Biochemist: The target is a (S)-ureidoglycine aminohydrolase cupin domain-containing protein from Alphaproteobacteria, possibly just one domain of it: MVGEPKHRTWNVEDDGEGTYAGLWESTPGEWRIEYDEWEFCHIISGEGTVTHDDGTTLRYGPGDAFVLRPGFRGTWRVDLTTRKHYVIRT

The starting nanobody, numbered sequentially along its chain, is: QVQLVESGGGLVQAGGSLRLSCAASGFTSSFKSSGWYRQAPGKEREFVAAIRWDGGRTYYADSVKGRFTISRDNAKNTVYLQMNSLKPEDTAVYYCAVSLKPSGRMTGPADYWGQGTQVTVSS

Computed backbone of the complex, before any changes:
Amino acid sequence: MVGEPKHRTWNVEDDGEGTYAGLWESTPGEWRIEYDEWEFCHIISGEGTVTHDDGTTLRYGPGDAFVLRPGFRGTWRVDLTTRKHYVIRT
Amino acid sequence: QVQLVESGGGLVQAGGSLRLSCAASGFTSSFKSSGWYRQAPGKEREFVAAIRWDGGRTYYADSVKGRFTISRDNAKNTVYLQMNSLKPEDTAVYYCAVSLKPSGRMTGPADYWGQGTQVTVSS
Repeated sequence: MVGEPKHRTWNVEDDGEGTYAGLWESTPGEWRIEYDEWEFCHIISGEGTVTHDDGTTLRYGPGDAFVLRPGFRGTWRVDLTTRKHYVIRT
Repeated sequence: QVQLVESGGGLVQAGGSLRLSCAASGFTSSFKSSGWYRQAPGKEREFVAAIRWDGGRTYYADSVKGRFTISRDNAKNTVYLQMNSLKPEDTAVYYCAVSLKPSGRMTGPADYWGQGTQVTVSS
């Protein structure tokens, strides 16, 4: 984990069957991500980069949307404080 | 209010074992993942292990695989880190952490942190 990123999570859906939705925020930093879940991300604000272990890179900004799927391994770097909506299926 | 209290740290010789405990209180029903991080002097805080609250799936840093085991006691709202075959390189302050977002490796830093417990491994 690089830097001192601070996270906030606010779940607004938890159906007891593996579906979650909510809001998430992180200040700048970089950390490894390893997904067993499916996650839709809609970026409300901020800038950063999600990099797969094969070197493939996704740069995001406000209004962007993307999906991270089971088996994704890589890093998430936040350059500007990021807020996102998410939907997670486990 | 959520509180995380670590215990079980101490001084141990290389090759020895310690068991860390993290007792949680507050709205523990909101927790999705629990884990351990560590920080050696002059180094960045690094991930050690995590466990999901809702299925018990576990994750480990490569440097501790095969030596450390994370587990959870639902009745006590407590997460454990069994540390075996300790090395001087394992010397650090160990922090308990909790995430409200359901993610495998706790996708980055946690929502809540304990105050830490010192582990010192002498050669």

Structural biologist: All structures and binding effects here are predictions, with no measurements behind them.

Biochemist: What do the nanobody mutations Lys32→Tyr in CDR1 and Asp54→Trp in CDR2 do together?

Structural biologist: They rank far worse than the reference, meaning the best design so far, here the starting one. Lys32 forms a salt bridge with target Asp14 and rests against target Tyr20, to which Asp54 hydrogen-bonds. The aromatic variant has no reliable placement. Lost charge or added bulk could be responsible, at either position.

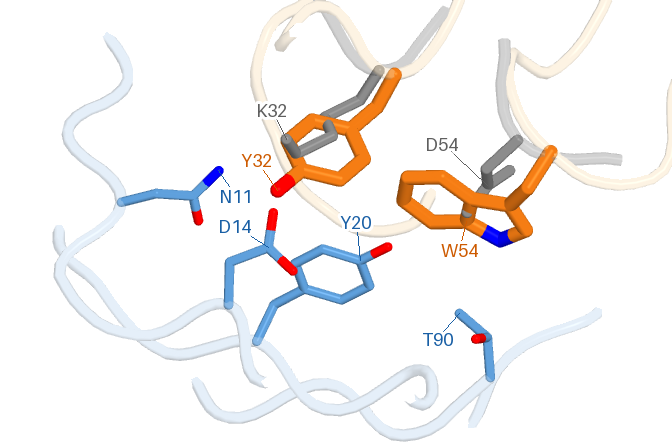
Lys32→Tyr and Asp54→Trp are overlaid on the earlier pose near target Asn11, Asp14, Tyr20 and Thr90, with old side chains gray, new ones orange and target residues blue. Here and below, any dashes link polar atoms that lie close in one sampled model; the text follows the consensus of the predictions, so the two can differ.

Biochemist: What about Tyr59→Lys in CDR2?

Structural biologist: Computed binding is about level, so the reference stays. Tyr59 packs against and hydrogen-bonds to target Asp36, whereas lysine only grazes target Glu34. Nanobody Arg105 also lets go of Glu34. The contacts don't explain why these losses cost so little.

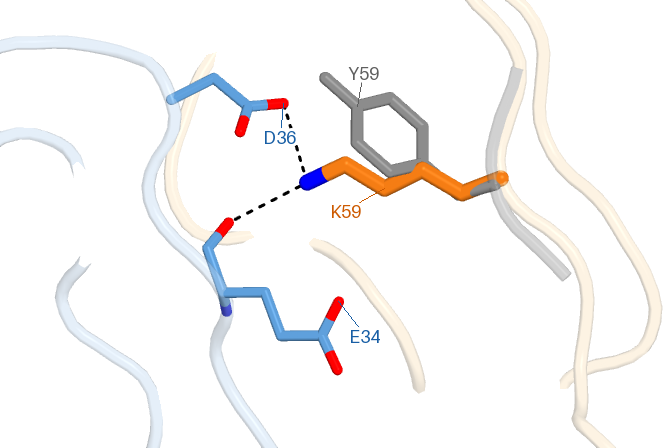
Tyr59→Lys is shown with target Glu34 and Asp36.

Biochemist: And Asp111→Gly in CDR3?

Structural biologist: That ranks worse. Asp111 hydrogen-bonds to both the backbone and side chain of Thr9, on a target strand. Glycine has no side chain to do this, and the complex becomes uncertain, suggesting that the aspartate is an anchor.

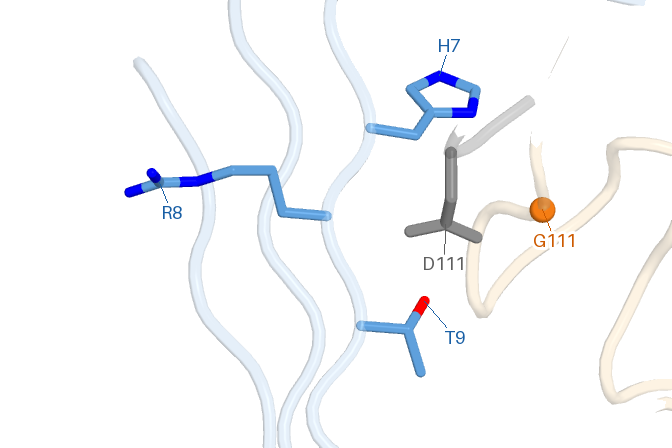
Asp111→Gly appears beside target His7, Arg8 and Thr9.

Biochemist: The next step pairs Ser103→Arg with Gly104→Gln in CDR3.

Structural biologist: The ranking hardly moves, and neither is kept. Old and new residues alike only brush the target around Glu37. Target Asp36 trades nanobody Arg57 and Tyr59 for a salt bridge with Arg105, while nanobody Thr107 gains packing against target Glu34. Gains and losses may cancel.

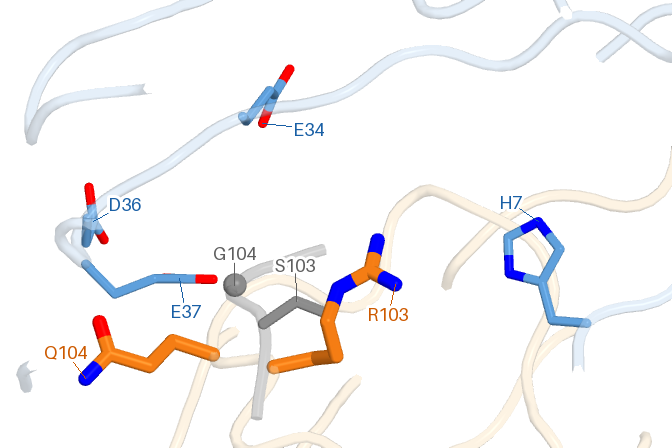
Ser103→Arg and Gly104→Gln are drawn with target His7, Glu34, Asp36 and Glu37.

Biochemist: How do Arg52→Lys in CDR2 and Arg105→Lys in CDR3 fare?

Structural biologist: Computed binding is essentially unchanged, leaving the reference in place. Arg52 only skims the target, and Lys52 makes no lasting contact. Lys105 preserves the packing and salt bridge with target Glu34, so either positive side chain seems to serve.

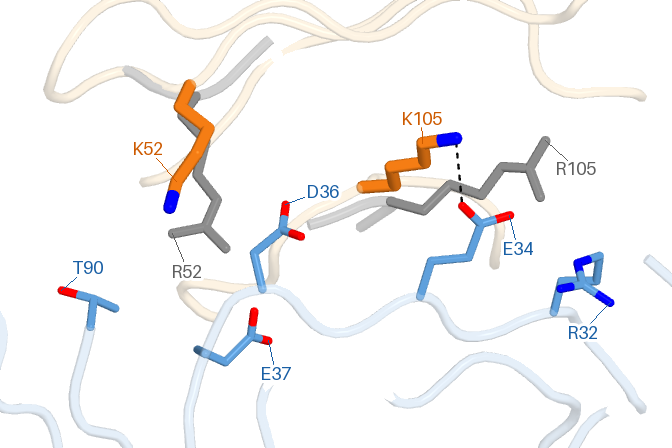
Arg52→Lys and Arg105→Lys are shown with target Arg32, Glu34, Asp36, Glu37 and Thr90.

Biochemist: What happens with Thr107→Gly in CDR3?

Structural biologist: Computed binding goes up, and this becomes the reference. Threonine packs against target Ile33, while glycine lightly touches target Trp31 and Arg32. Nanobody Arg105 now packs against Arg32 too. Removing the side chain may let the loop settle closer to this strand.

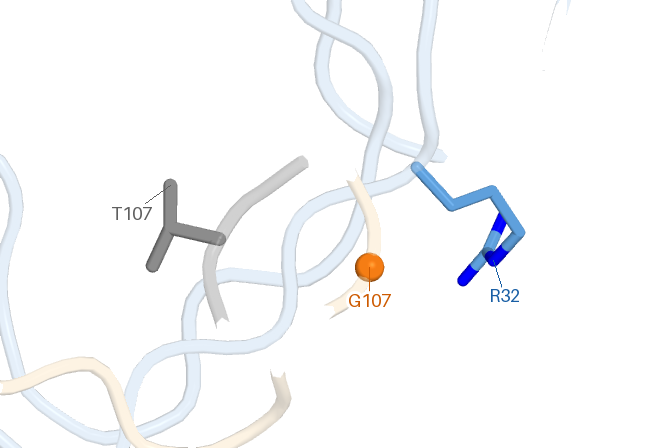
Thr107→Gly is shown near target Arg32, with the old binder overlaid on the new pose.

Biochemist: With Gly107 in place, what of Leu100→His and Asp111→Gln in CDR3?

Structural biologist: The pair ranks worse. Like leucine, histidine packs against target Thr9 and keeps a backbone hydrogen bond to target Asn11. Gln111, however, loses the aspartate's hydrogen bonds to Thr9. That is the likelier cause, though the mutations aren't separated.

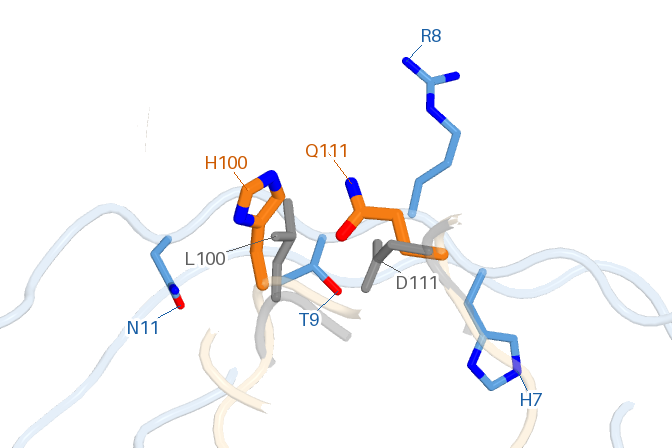
Leu100→His and Asp111→Gln appear with target His7, Arg8, Thr9 and Asn11.

Biochemist: And Leu100→Asn alone?

Structural biologist: Computed binding goes down. Asparagine retains the packing on target Thr9 and the backbone bond to Asn11, so the contacts offer no clear reason for the drop.

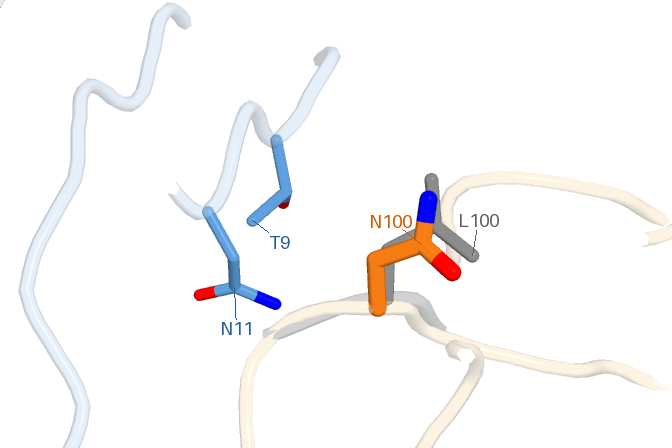
Leu100→Asn is drawn beside target Thr9 and Asn11.

Biochemist: Suppose CDR3 takes Ser103→Glu and Gly107→Asp.

Structural biologist: It ranks worse than the reference. Glu103, like serine, only grazes target Glu37. Asp107 packs against target Arg32, and nanobody Arg105 loses its own packing there. Crowding at 107 or extra negative charge near an acidic patch could be to blame.

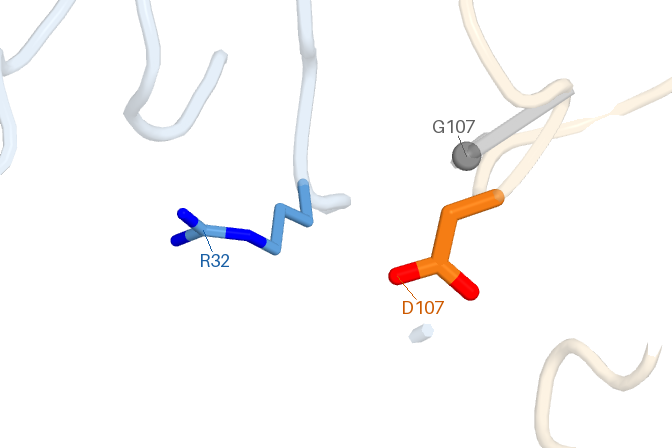
Gly107→Asp is shown with target Arg32.

Biochemist: What does Asp54→Tyr do in CDR2?

Structural biologist: Computed binding falls sharply, and the variant has no dependable pose. Asp54 makes only slight contact with target Tyr20 in this reference, so lost contacts explain little. Together with the earlier tryptophan variant, it suggests that a large ring fits poorly here.

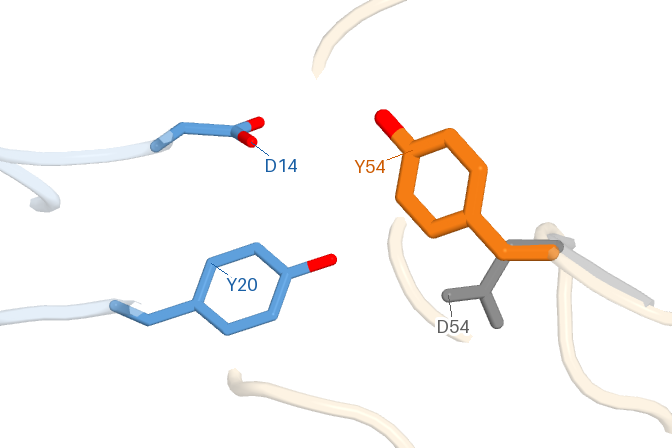
Asp54→Tyr is overlaid on the earlier pose near target Asp14 and Tyr20.

Biochemist: How about Arg52→Tyr with Asp111→Ser?

Structural biologist: They rank far worse, and the nanobody's position becomes uncertain. Arg52 merely brushes target Thr90, whereas Asp111 holds target Thr9 through hydrogen bonds. Serine may be too short to take over, though the tyrosine could also contribute.

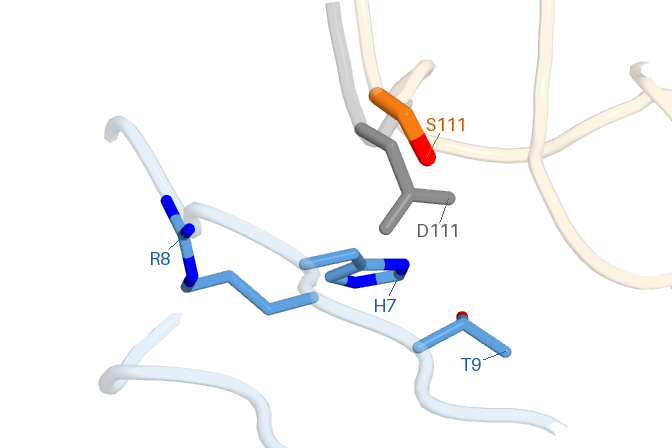
Asp111→Ser appears with target His7, Arg8 and Thr9.

Biochemist: What comes of Gly107→Leu?

Structural biologist: Computed binding goes down. Leucine packs against target Arg32 and Glu34, more contact than glycine makes. But nanobody Arg105 leaves Arg32, and Tyr59 stops packing against target Asp36. The added side chain seems to displace its neighbors.

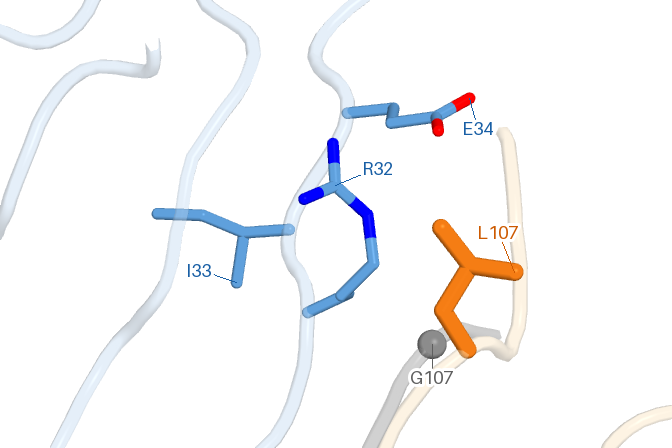
Gly107→Leu is drawn with target Arg32, Ile33 and Glu34.

Biochemist: And Tyr59→Lys combined with Pro102→Lys in CDR3?

Structural biologist: That ranks far worse, with no trustworthy pose. Tyr59 normally engages target Asp36, and Pro102 nestles against target Tyr20 and Ile88. Since Lys59 was tolerated in the starting design, suspicion falls on position 102, where a flexible, charged chain replaces a compact, nonpolar ring.

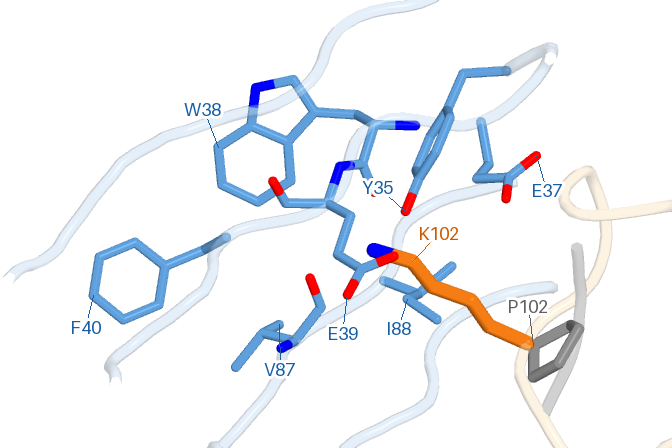
Pro102→Lys is overlaid on the earlier pose near target Tyr35, Glu37, Glu39 and Ile88.

Biochemist: This step combines Leu100→Asn with Pro109→Gly in CDR3.

Structural biologist: Computed binding goes up greatly, making this the reference. Pro109 packs against target Met1, Pro5, His7 and Trp31, with a backbone bond to His7, while glycine only grazes His7. Asn100 keeps leucine's contacts and adds a hydrogen bond to the backbone of target Thr9.

Elsewhere, nanobody Glu44 hydrogen-bonds to the backbone of target Gly3, Asp54 bonds to target Thr90, and Tyr59 packs against target Glu34. Nanobody Arg105 gives up its salt bridge, and Asp111 its bond to Thr9's side chain. Asn100 alone ranked worse, so Gly109 makes the difference, perhaps by freeing the loop to reseat. Whether it needs Asn100 is untested.

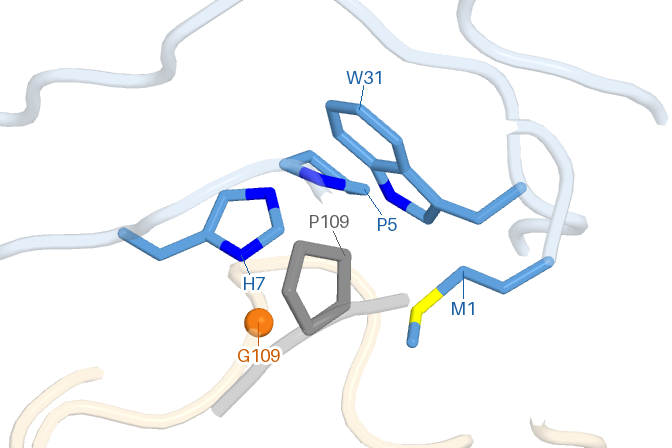
Pro109→Gly is shown with target Met1, Pro5, His7 and Trp31.

Biochemist: Carrying Asn100, Gly107 and Gly109 forward, what does Gly107→Ile do?

Structural biologist: It ranks far worse. In this reference, Gly107 makes a backbone hydrogen bond to target Trp31. Isoleucine instead packs against target Arg32 and Glu34. Nanobody Arg105 and Asp111 recover their earlier bonds, but Glu44 and Asp54 lose their new ones, and Arg52 loses a salt bridge to target Glu37. The branched side chain probably prevents the close approach.

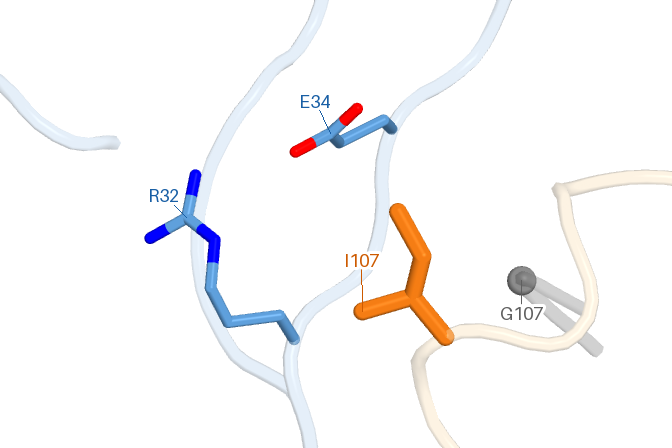
Gly107→Ile appears near target Arg32 and Glu34, with the old binder overlaid on the new pose.

Biochemist: And Ser103→Arg by itself?

Structural biologist: Computed binding drops steeply. Serine hardly meets target Glu37, whereas arginine hydrogen-bonds to target His7, as does the backbone of nanobody Gly109. Meanwhile, the nanobody's bonds to target Gly3, Trp31 and Thr90 disappear. Arginine was tolerated earlier alongside Gln104, so it may conflict specifically with the present loop arrangement.

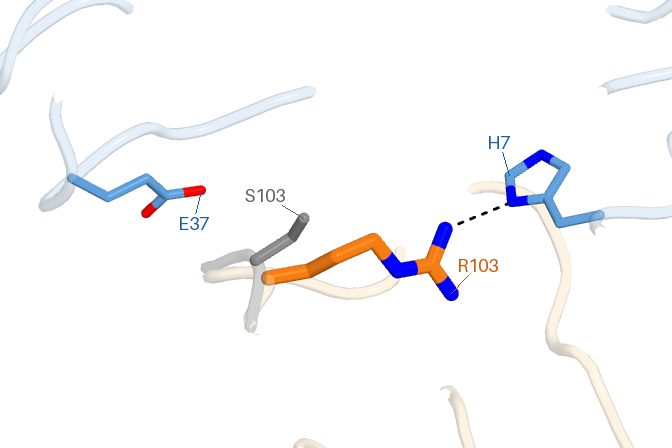
Ser103→Arg is drawn with target His7 and Glu37.

Biochemist: What about Arg57→Ser in CDR2 with Gly108→His in CDR3?

Structural biologist: The pair ranks far worse. Serine forfeits Arg57's packing and salt bridge with target Asp36. His108 packs against and hydrogen-bonds to target Tyr35, replacing glycine's backbone bond to target Trp24. The bonds from nanobody Glu44 and Asp54 go too. Either mutation could account for the decline.

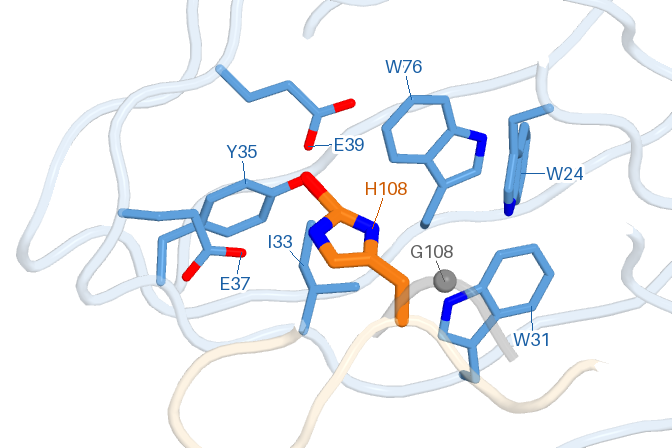
Gly108→His is shown among target Trp24, Trp31, Ile33 and Tyr35.

Biochemist: How do Lys101→Ser and Gly107→Thr fare in CDR3?

Structural biologist: Computed binding goes far down. Lys101 lies against target Thr9, Trp24, Tyr86 and Ile88 and forms a salt bridge with Glu39, despite the target's nearby Lys84. Serine only brushes Thr9, and Thr107 lacks glycine's backbone bond to target Trp31. Nanobody Pro102 gains packing on Tyr86, but CDR2 loses contacts. Both mutations plausibly hurt.

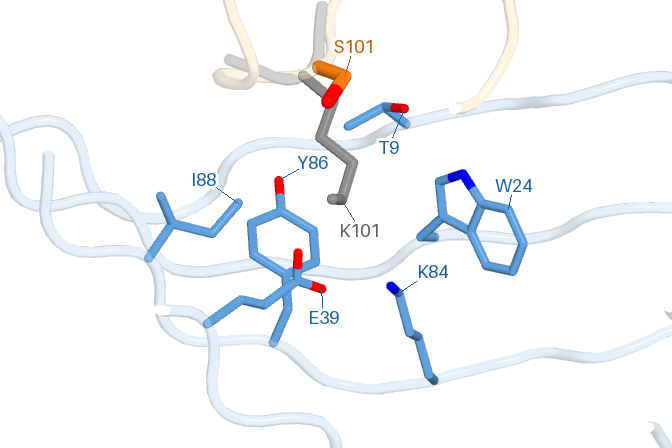
Lys101→Ser appears with target Thr9, Trp24, Glu39, Lys84, Tyr86 and Ile88.

Biochemist: Which design is best overall?

Structural biologist: The one carrying Leu100→Asn, Thr107→Gly and Pro109→Gly. It ranks far better than the start, and its interface is predicted with confidence. Its sequence is: QVQLVESGGGLVQAGGSLRLSCAASGFTSSFKSSGWYRQAPGKEREFVAAIRWDGGRTYYADSVKGRFTISRDNAKNTVYLQMNSLKPEDTAVYYCAVSNKPSGRMGGGADYWGQGTQVTVSS

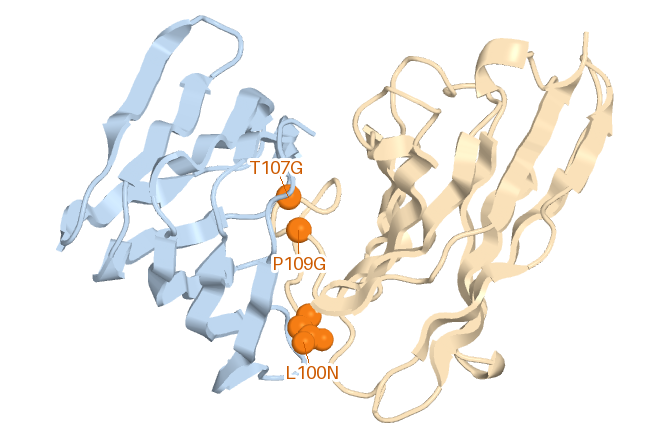
The whole final complex shows the target in pale blue and the binder in pale orange, with side chains that differ from the start as orange spheres.

Biochemist: So what does this target want from a binder?

Structural biologist: The predictions favor a CDR3 that lies close and bonds through its backbone: Gly104 to target Glu37, Gly107 to Trp31, and Gly108 to Trp24. Glycine is preferred at 107, and at 109 alongside Asn100. Target Thr9 is held by that asparagine and by an aspartate at 111. Position 101 appears to need a long, positive side chain that crosses a hydrophobic patch to reach target Glu39, and 102 a compact, nonpolar one against target Tyr20 and Ile88.

Around this core, nanobody Lys32, Arg52 and Arg57 complement target Asp14, Glu37 and Asp36, while the small, polar Asp54 bonds to target Tyr20 and Thr90. Framework residues Tyr37, Glu44 and Arg45 meet the target's N-terminus. Positions 59 and 105 accepted lysine in the starting design.

The predictions argue against aromatic rings at 54, added side chains at 107, arginine at 103 in the final loop, and replacing Asp111. Above all, they favor letting the whole loop seat well over giving any one residue more contacts.